# Mutating a nanobody against the endoribonuclease YbeY

The starting design was a 115-residue nanobody modelled against YbeY, a bacterial endoribonuclease. All structures and binding effects described here came from computation rather than observation.

Target sequence: MKININNLQKKITVKPGKIKELILNILKGEKIKGSGYINICFVEDPLIKKFNAKFLKNDSSTDVLAFDLNDAKIGKVLLADIMISTDTALNNAREFNTRPEDELMLYITHGVLHILGYDDRDKAQKKQMRKKELEYVNR

Starting nanobody, numbered sequentially rather than by an antibody scheme: EVQLVESGGGLVQTGDSLRLSCAASGSLDSVFSMAWFRQAPGKQRELVARVTFGDQTDYADFAKVRFTISRDTAKQTVYLQMSSLRPEDTAVYYCAVFMVKGSYWGQGTQVTVSS

The predicted pose of the binder on its target:
Amino acid sequence: MKININNLQKKITVKPGKIKELILNILKGEKIKGSGYINICFVEDPLIKKFNAKFLKNDSSTDVLAFDLNDAKIGKVLLADIMISTDTALNNAREFNTRPEDELMLYITHGVLHILGYDDRDKAQKKQMRKKELEYVNR
Amino acid sequence: EVQLVESGGGLVQTGDSLRLSCAASGSLDSVFSMAWFRQAPGKQRELVARVTFGDQTDYADFAKVRFTISRDTAKQTVYLQMSSLRPEDTAVYYCAVFMVKGSYWGQGTQVTVSS
């Protein structure tokens, strides 16, 4: 499994080693085997909002966009891009009295769980997603 | 809609080089990665190389040394430079772009490498 960390922002210190460890722990806990390519990109709000505005949703989030790039034409290869807003992490940390770095780890976990098939469109799905997020973030 | 046109394939000999091109047209404002895939007869389509959001590159193990992906954002074109070609590289090569709501694929260009 290849994990790329692309840091396009300067407001929050990112720690690639800890991020890779988190992602590998999620994949192990979800029993994901085989090869794959995961790209994590940390960006500021103007960039993530540009992508989000092009595909307006009634209930879209700007904290994380996770793109499962697998297609029926492709073999069993995990291929994903995850885009994370550090501005949203700073704002949420302030609003909820949490650390920005902890918000980032939560968003990474959320994005990876989405790629693995978890959803958060209804209350039952949100509860399951939150439970899994806490399981991996607190390990 | 996005349309992709591959070119540059053909019949070559072992050891030769080829440069594949993929010209993209349509609305590309939300493209976040572009890639080359290949499909040999009787096999599944497999990743060759991609350029991710933020301009990092990923290569399949067989391509790491011999192939180079690049793109020209102004021309909306992605390239695959292939060198030291081998008969095992014989396949249809497909260009793909990945957007928020899905993927778009070209019709493919045949590369045939003779002994």

The binder's CDR2 lay across the target's strands, with salt bridges from binder R50 to target D81 and from binder D58 to target K2. Binder F32, F53 and V100 covered a hydrophobic patch around target F51, F55 and F67. CDR3 and the framework met the target loop carrying L69, D71, K73 and I74.

## Trial 1: T52S and V100P

Following T52S and V100P, predicted binding was essentially unaltered, so the starting design remained the current lead. Binder S52 still rested against target N39, and P100 in CDR3 covered target F55 and F67 as valine had.

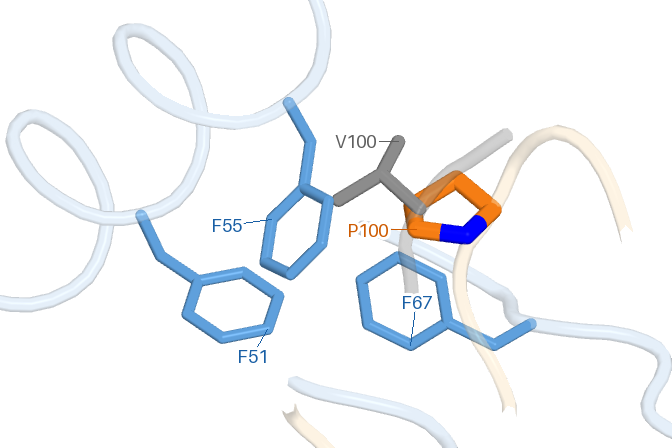
V100P beside target F51, F55 and F67, with the old side chain gray, the new one orange and target residues blue. The close-ups each come from a single predicted structure, whose polar contacts are dashed; the text follows the consensus of the predictions, so the two can differ.

## Trial 2: D29Y and D58W

For D29Y with D58W, the computed consequence was a large loss of binding. Binder D29 had only grazed target K54, whereas D58 had paired with target K2 and hydrogen-bonded to N4. Tryptophan cannot form that salt bridge, but with no reliable pose, the cause stayed uncertain.

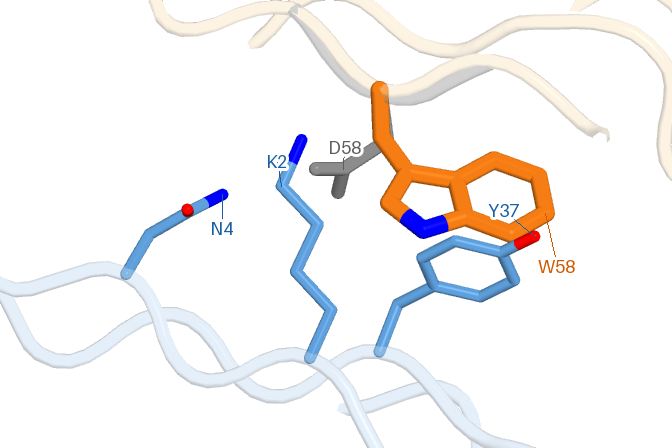
D58W laid onto the earlier pose, near target K2, N4 and Y37.

## Trial 3: R50M and T57K

The sequence containing R50M and T57K was predicted to bind more loosely. Its placement was uncertain. Binder T57 had been peripheral, so losing the charge that paired R50 with target D81 seemed the likelier cause.

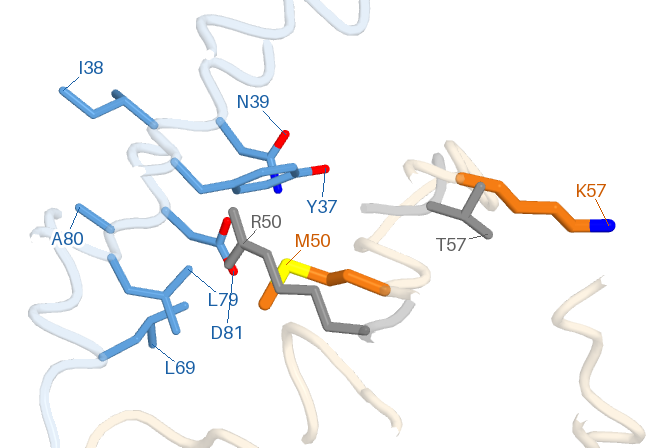
R50M and T57K with target Y37, N39, L79, D81 and neighbors.

## Trial 4: S30N and R50D

With S30N and R50D, predicted binding went down sharply. No dependable pose emerged. Binder S30 had touched target F55, while aspartate at binder position 50 would face target D81, plausibly turning attraction into repulsion.

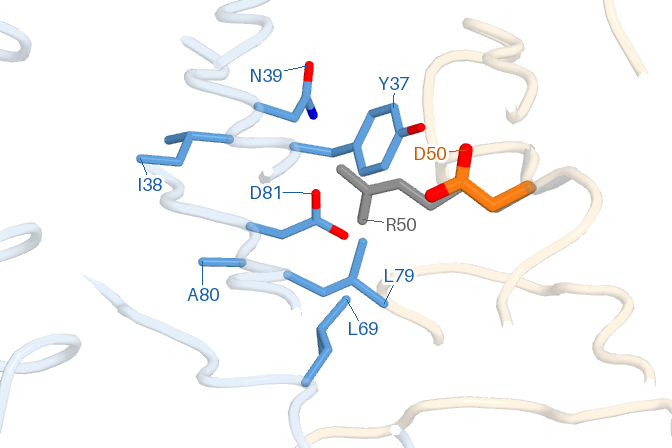
R50D laid onto the earlier pose, near target Y37, L79 and D81.

## Trial 5: F53I, D58N and V100P

F53I, D58N and V100P brought a predicted affinity gain and became the current lead. Binder I53 kept target C41 and M83, exchanging target L47 and F51 for F67 and D81. Binder N58 gave up target K2 and N4 to lie against Y37 and hydrogen-bond with N39, and binder T52 gained a hydrogen bond to target D81.

Binder P100 kept valine's contacts. It had also appeared in the neutral first trial, which suggested that the gain came from a better CDR2 fit.

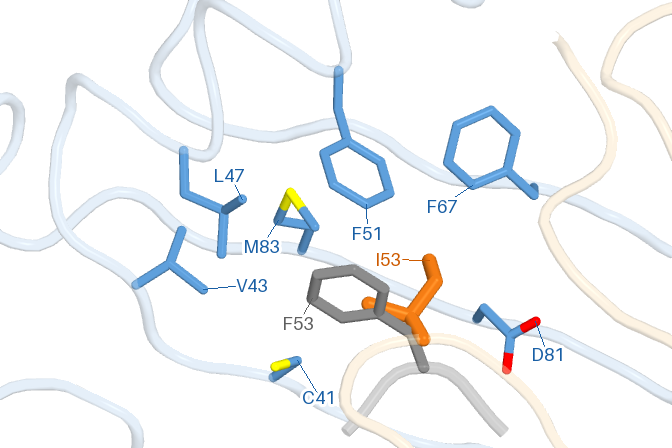
F53I among target C41, L47, F51, F67, D81 and M83.

## Trial 6: R50F and P100M

Following R50F and P100M, predicted binding was greatly reduced. The complex could not be modelled with confidence. Phenylalanine offered no charge to target D81, and methionine replaced a rigid ring beside target F55 and F67. Either could have mattered.

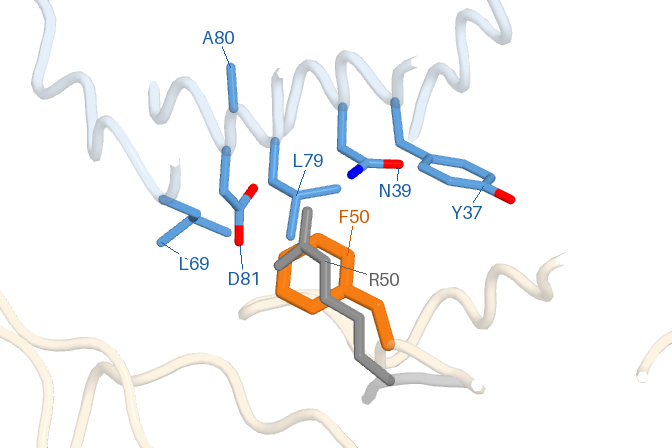
R50F near target Y37, L69, L79 and D81.

## Trial 7: S30G and T52S

S30G with T52S made no real difference to computed binding, and neither was kept. Binder G30 retained only a faint contact with target F55. Binder S52 hydrogen-bonded to target N39 and D81, and R50 reached the backbone of target A80, without net benefit.

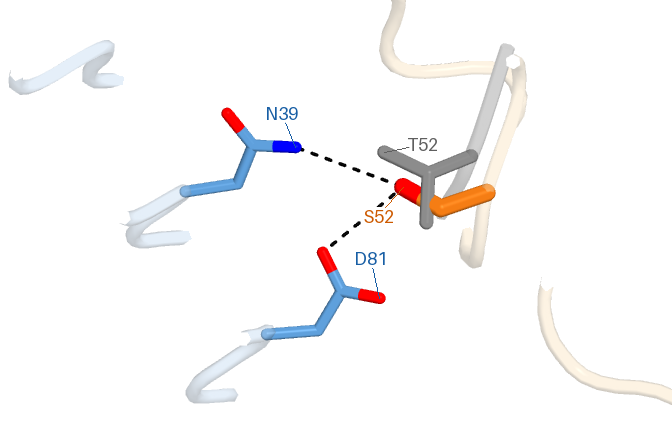
T52S with target N39 and D81.

## Trial 8: G54N, F98I and S103K

The sequence containing G54N, F98I and S103K was predicted to bind far more loosely. Binder G54 had made a backbone hydrogen bond to target N6, F98 had covered target L69, and S103 had hydrogen-bonded to target D71. Lysine might have been expected to suit that aspartate, but without a trustworthy pose the three effects could not be separated.

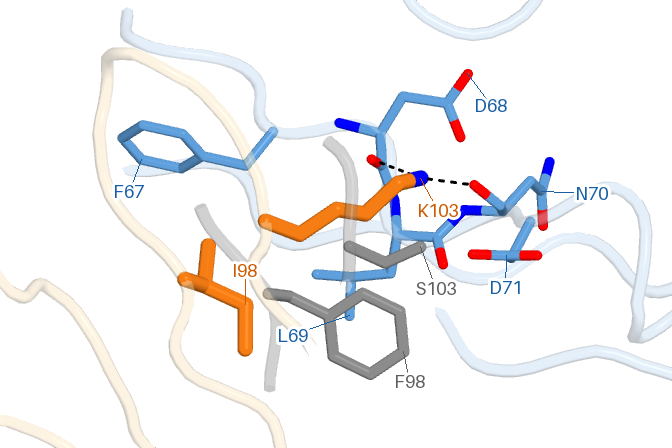
S103K and F98I beside target F67 through D71.

## Trial 9: F32Y and S33R

With F32Y and S33R in CDR1, predicted binding fell steeply. Binder F32 had nestled against target F67, L69 and D81, with S33 at the margin. An added hydroxyl and a long arginine may have crowded this site, although no credible pose was available to show it.

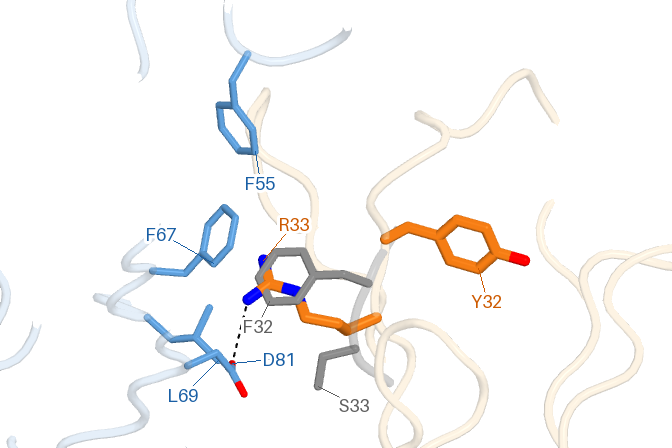
F32Y and S33R near target F55, F67, L69 and D81.

## Trial 10: V31A and Q56G

V31A and Q56G gave a predicted affinity gain and joined the current lead. Binder A31 only skimmed target F55, as valine had, and G56 shed most of glutamine's contact with target N6 and N39. Binder T52 switched its hydrogen bond from target D81 to N39. The contacts did not explain the gain, though glycine may have eased the CDR2 turn.

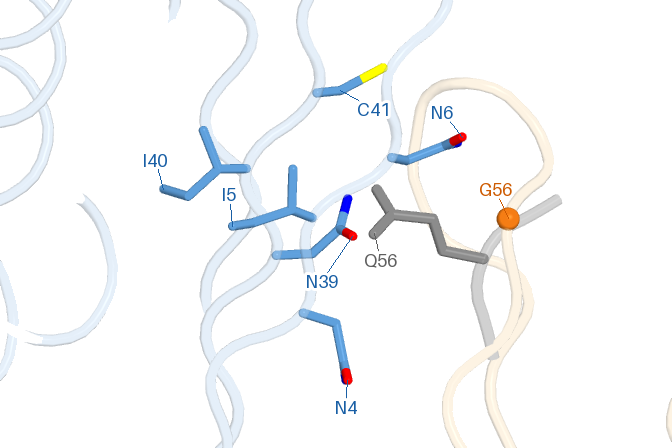
Q56G beside target N4, N6, N39 and C41.

## Trial 11: S33T, G56M and Y59S

Following S33T, G56M and Y59S, predicted binding was reduced. Binder T33 gained a hydrogen bond to target D81, M56 leaned on target N6, and position 59 stayed marginal. Binder F32, however, moved from target F55 and L69 toward F51, D81 and M83, a rearrangement that may have outweighed the additions.

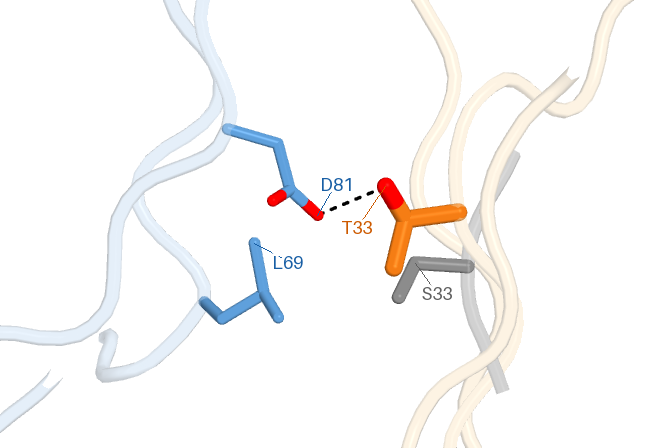
S33T with target L69 and D81.

## Trial 12: R50M and F98S

For R50M with F98S, the computed consequence was a large loss of binding. The pose shifted, and binder M50 touched target Y37 instead of L69, L79 and D81. Binder S98 stayed beside target L69 and, along with S33, hydrogen-bonded to target D81. These neutral partners apparently could not make up for the lost salt bridge and aromatic ring.

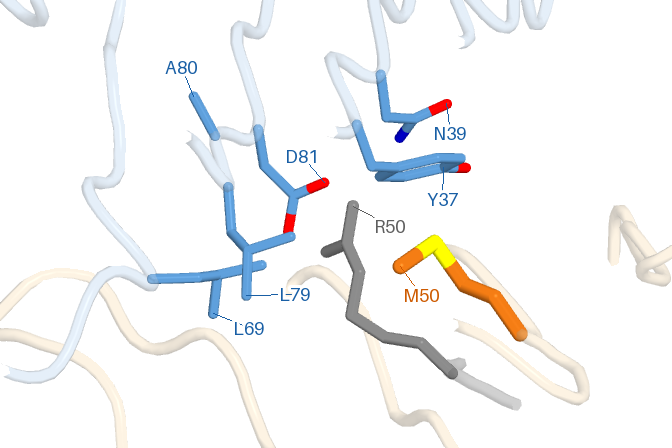
R50M near target Y37, L69, L79 and D81.

## Trial 13: T52S and M99G

The sequence containing T52S and M99G was predicted to bind more tightly and became the current lead. Binder S52 hydrogen-bonded to target D81 instead of N39, F32 gained target F51 and D81, and R50 bonded to the backbone of target Y37.

Binder M99 had made no consistent contact, and G99 just brushed target L69. Since T52S had appeared in neutral trials, glycine may have helped CDR3 settle, though neither mutation was tested alone.

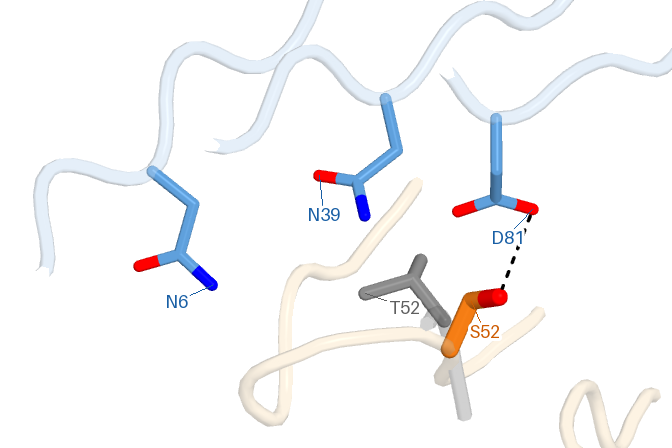
T52S with target N6, N39 and D81.

## Trial 14: F32I, I53V and G56A

With F32I, I53V and G56A, predicted binding went down. Binder I32 kept phenylalanine's partners, and A56 touched target N6. The shorter binder V53 lost target F67 and D81 and its backbone hydrogen bond to N39, suggesting an underfilled pocket.

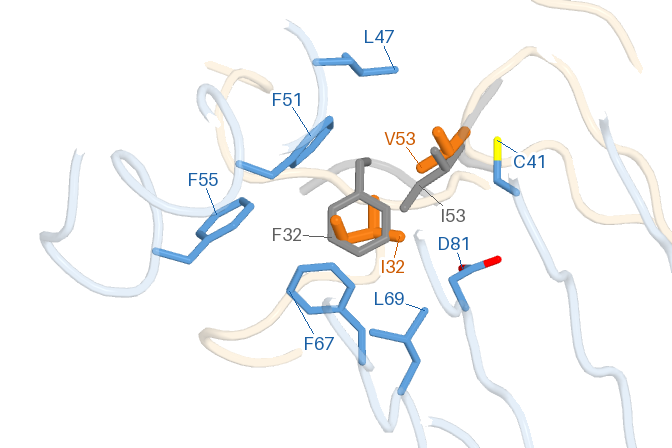
I53V and F32I among target C41, F51, F55, F67, L69 and D81.

## Trial 15: I53V and G99R

I53V and G99R brought a large predicted affinity loss. Binder V53 again fell short of target F67 and D81, and its backbone bonded to neither N6 nor N39. Binder R99 lay loosely near target F55 and L69 without a salt bridge, which may have added to the cost.

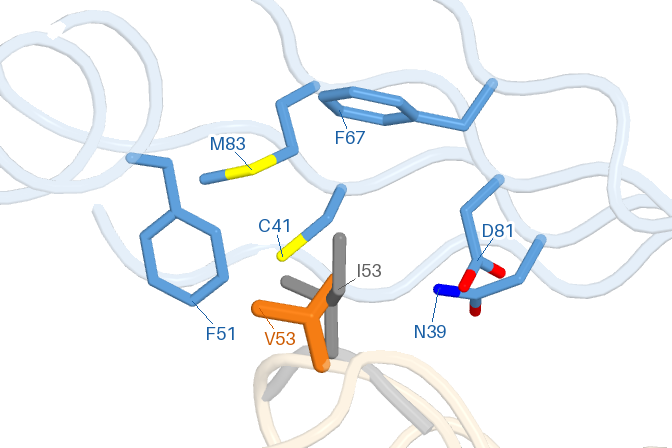
I53V near target N39, C41, F51, F67, D81 and M83.

## Trial 16: T57L, N58T and S103T

Following T57L, N58T and S103T, predicted binding was reduced. Binder L57 stayed peripheral, T58 lost asparagine's hydrogen bond to the backbone of target I38, and T103 lost serine's to target D71. Binder S52 also let go of target D81. Threonine's branched shape may have suited these polar sites poorly.

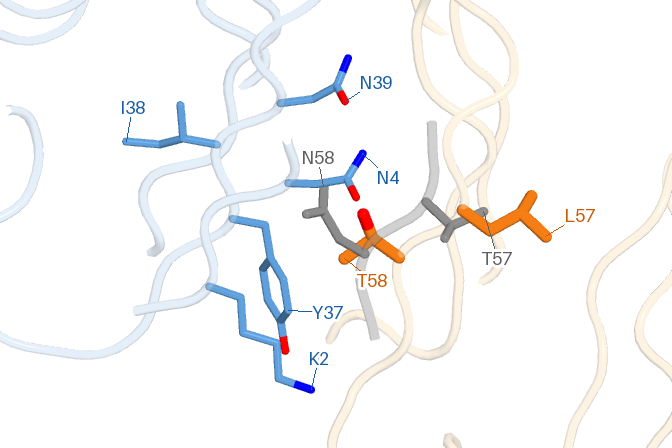
N58T and T57L with target K2, N4, Y37, I38 and N39.

## Trial 17: G56I, G99L and S103T

For G56I, G99L and S103T, the computed consequence was a large loss of binding. Binder I56 pressed against target N6 and N39, L99 found no lasting partner, and T103 again lacked the bond to target D71. Binder R50 lost target L79 and the Y37 backbone. Replacing both glycines with bulky residues may have strained the loops.

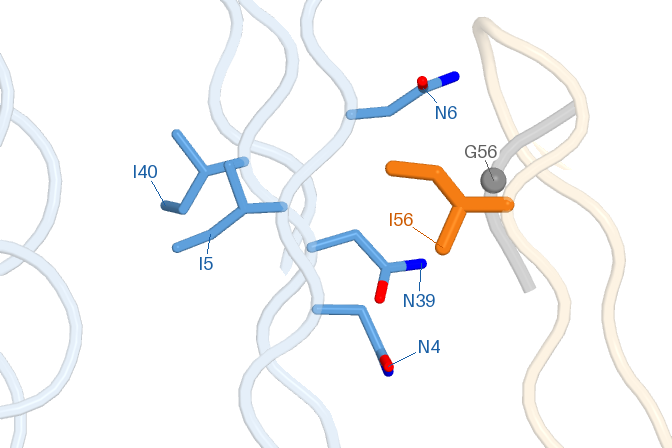
G56I beside target N4, N6 and N39.

## The final design

The trial 13 design was best overall, with a confidently modelled interface and far better predicted binding than the start. It carried V31A, T52S, F53I, Q56G, D58N, M99G and V100P.

Final sequence: EVQLVESGGGLVQTGDSLRLSCAASGSLDSAFSMAWFRQAPGKQRELVARVSIGDGTNYADFAKVRFTISRDTAKQTVYLQMSSLRPEDTAVYYCAVFGPKGSYWGQGTQVTVSS

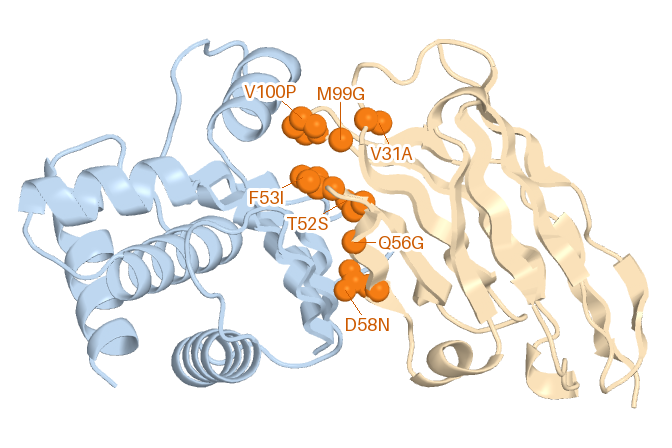
The final complex, with the target pale blue, the binder pale orange and the mutated side chains as orange spheres.

## What this target wants from a binder

The predictions favored arginine at binder position 50, paired with target D81, with serine at 52 bonding to the same aspartate. They favored hydrophobic side chains alongside: binder F32, I53 and P100 over the patch around target F51, F55 and F67, and binder F98 against target L69 and L79.

At the edges, they favored binder G54 and N58 hydrogen-bonding to the target's strands, and S103 to target D71. In the framework, binder F37, L47 and W105 supplied further packing, and D61 paired with target K2.

The predictions disfavored replacing binder R50, shortening I53 to valine, substituting S103, or adding side chains at G56 and G99. Because mutations always came in groups, these preferences remained inferences, best supported at position 50.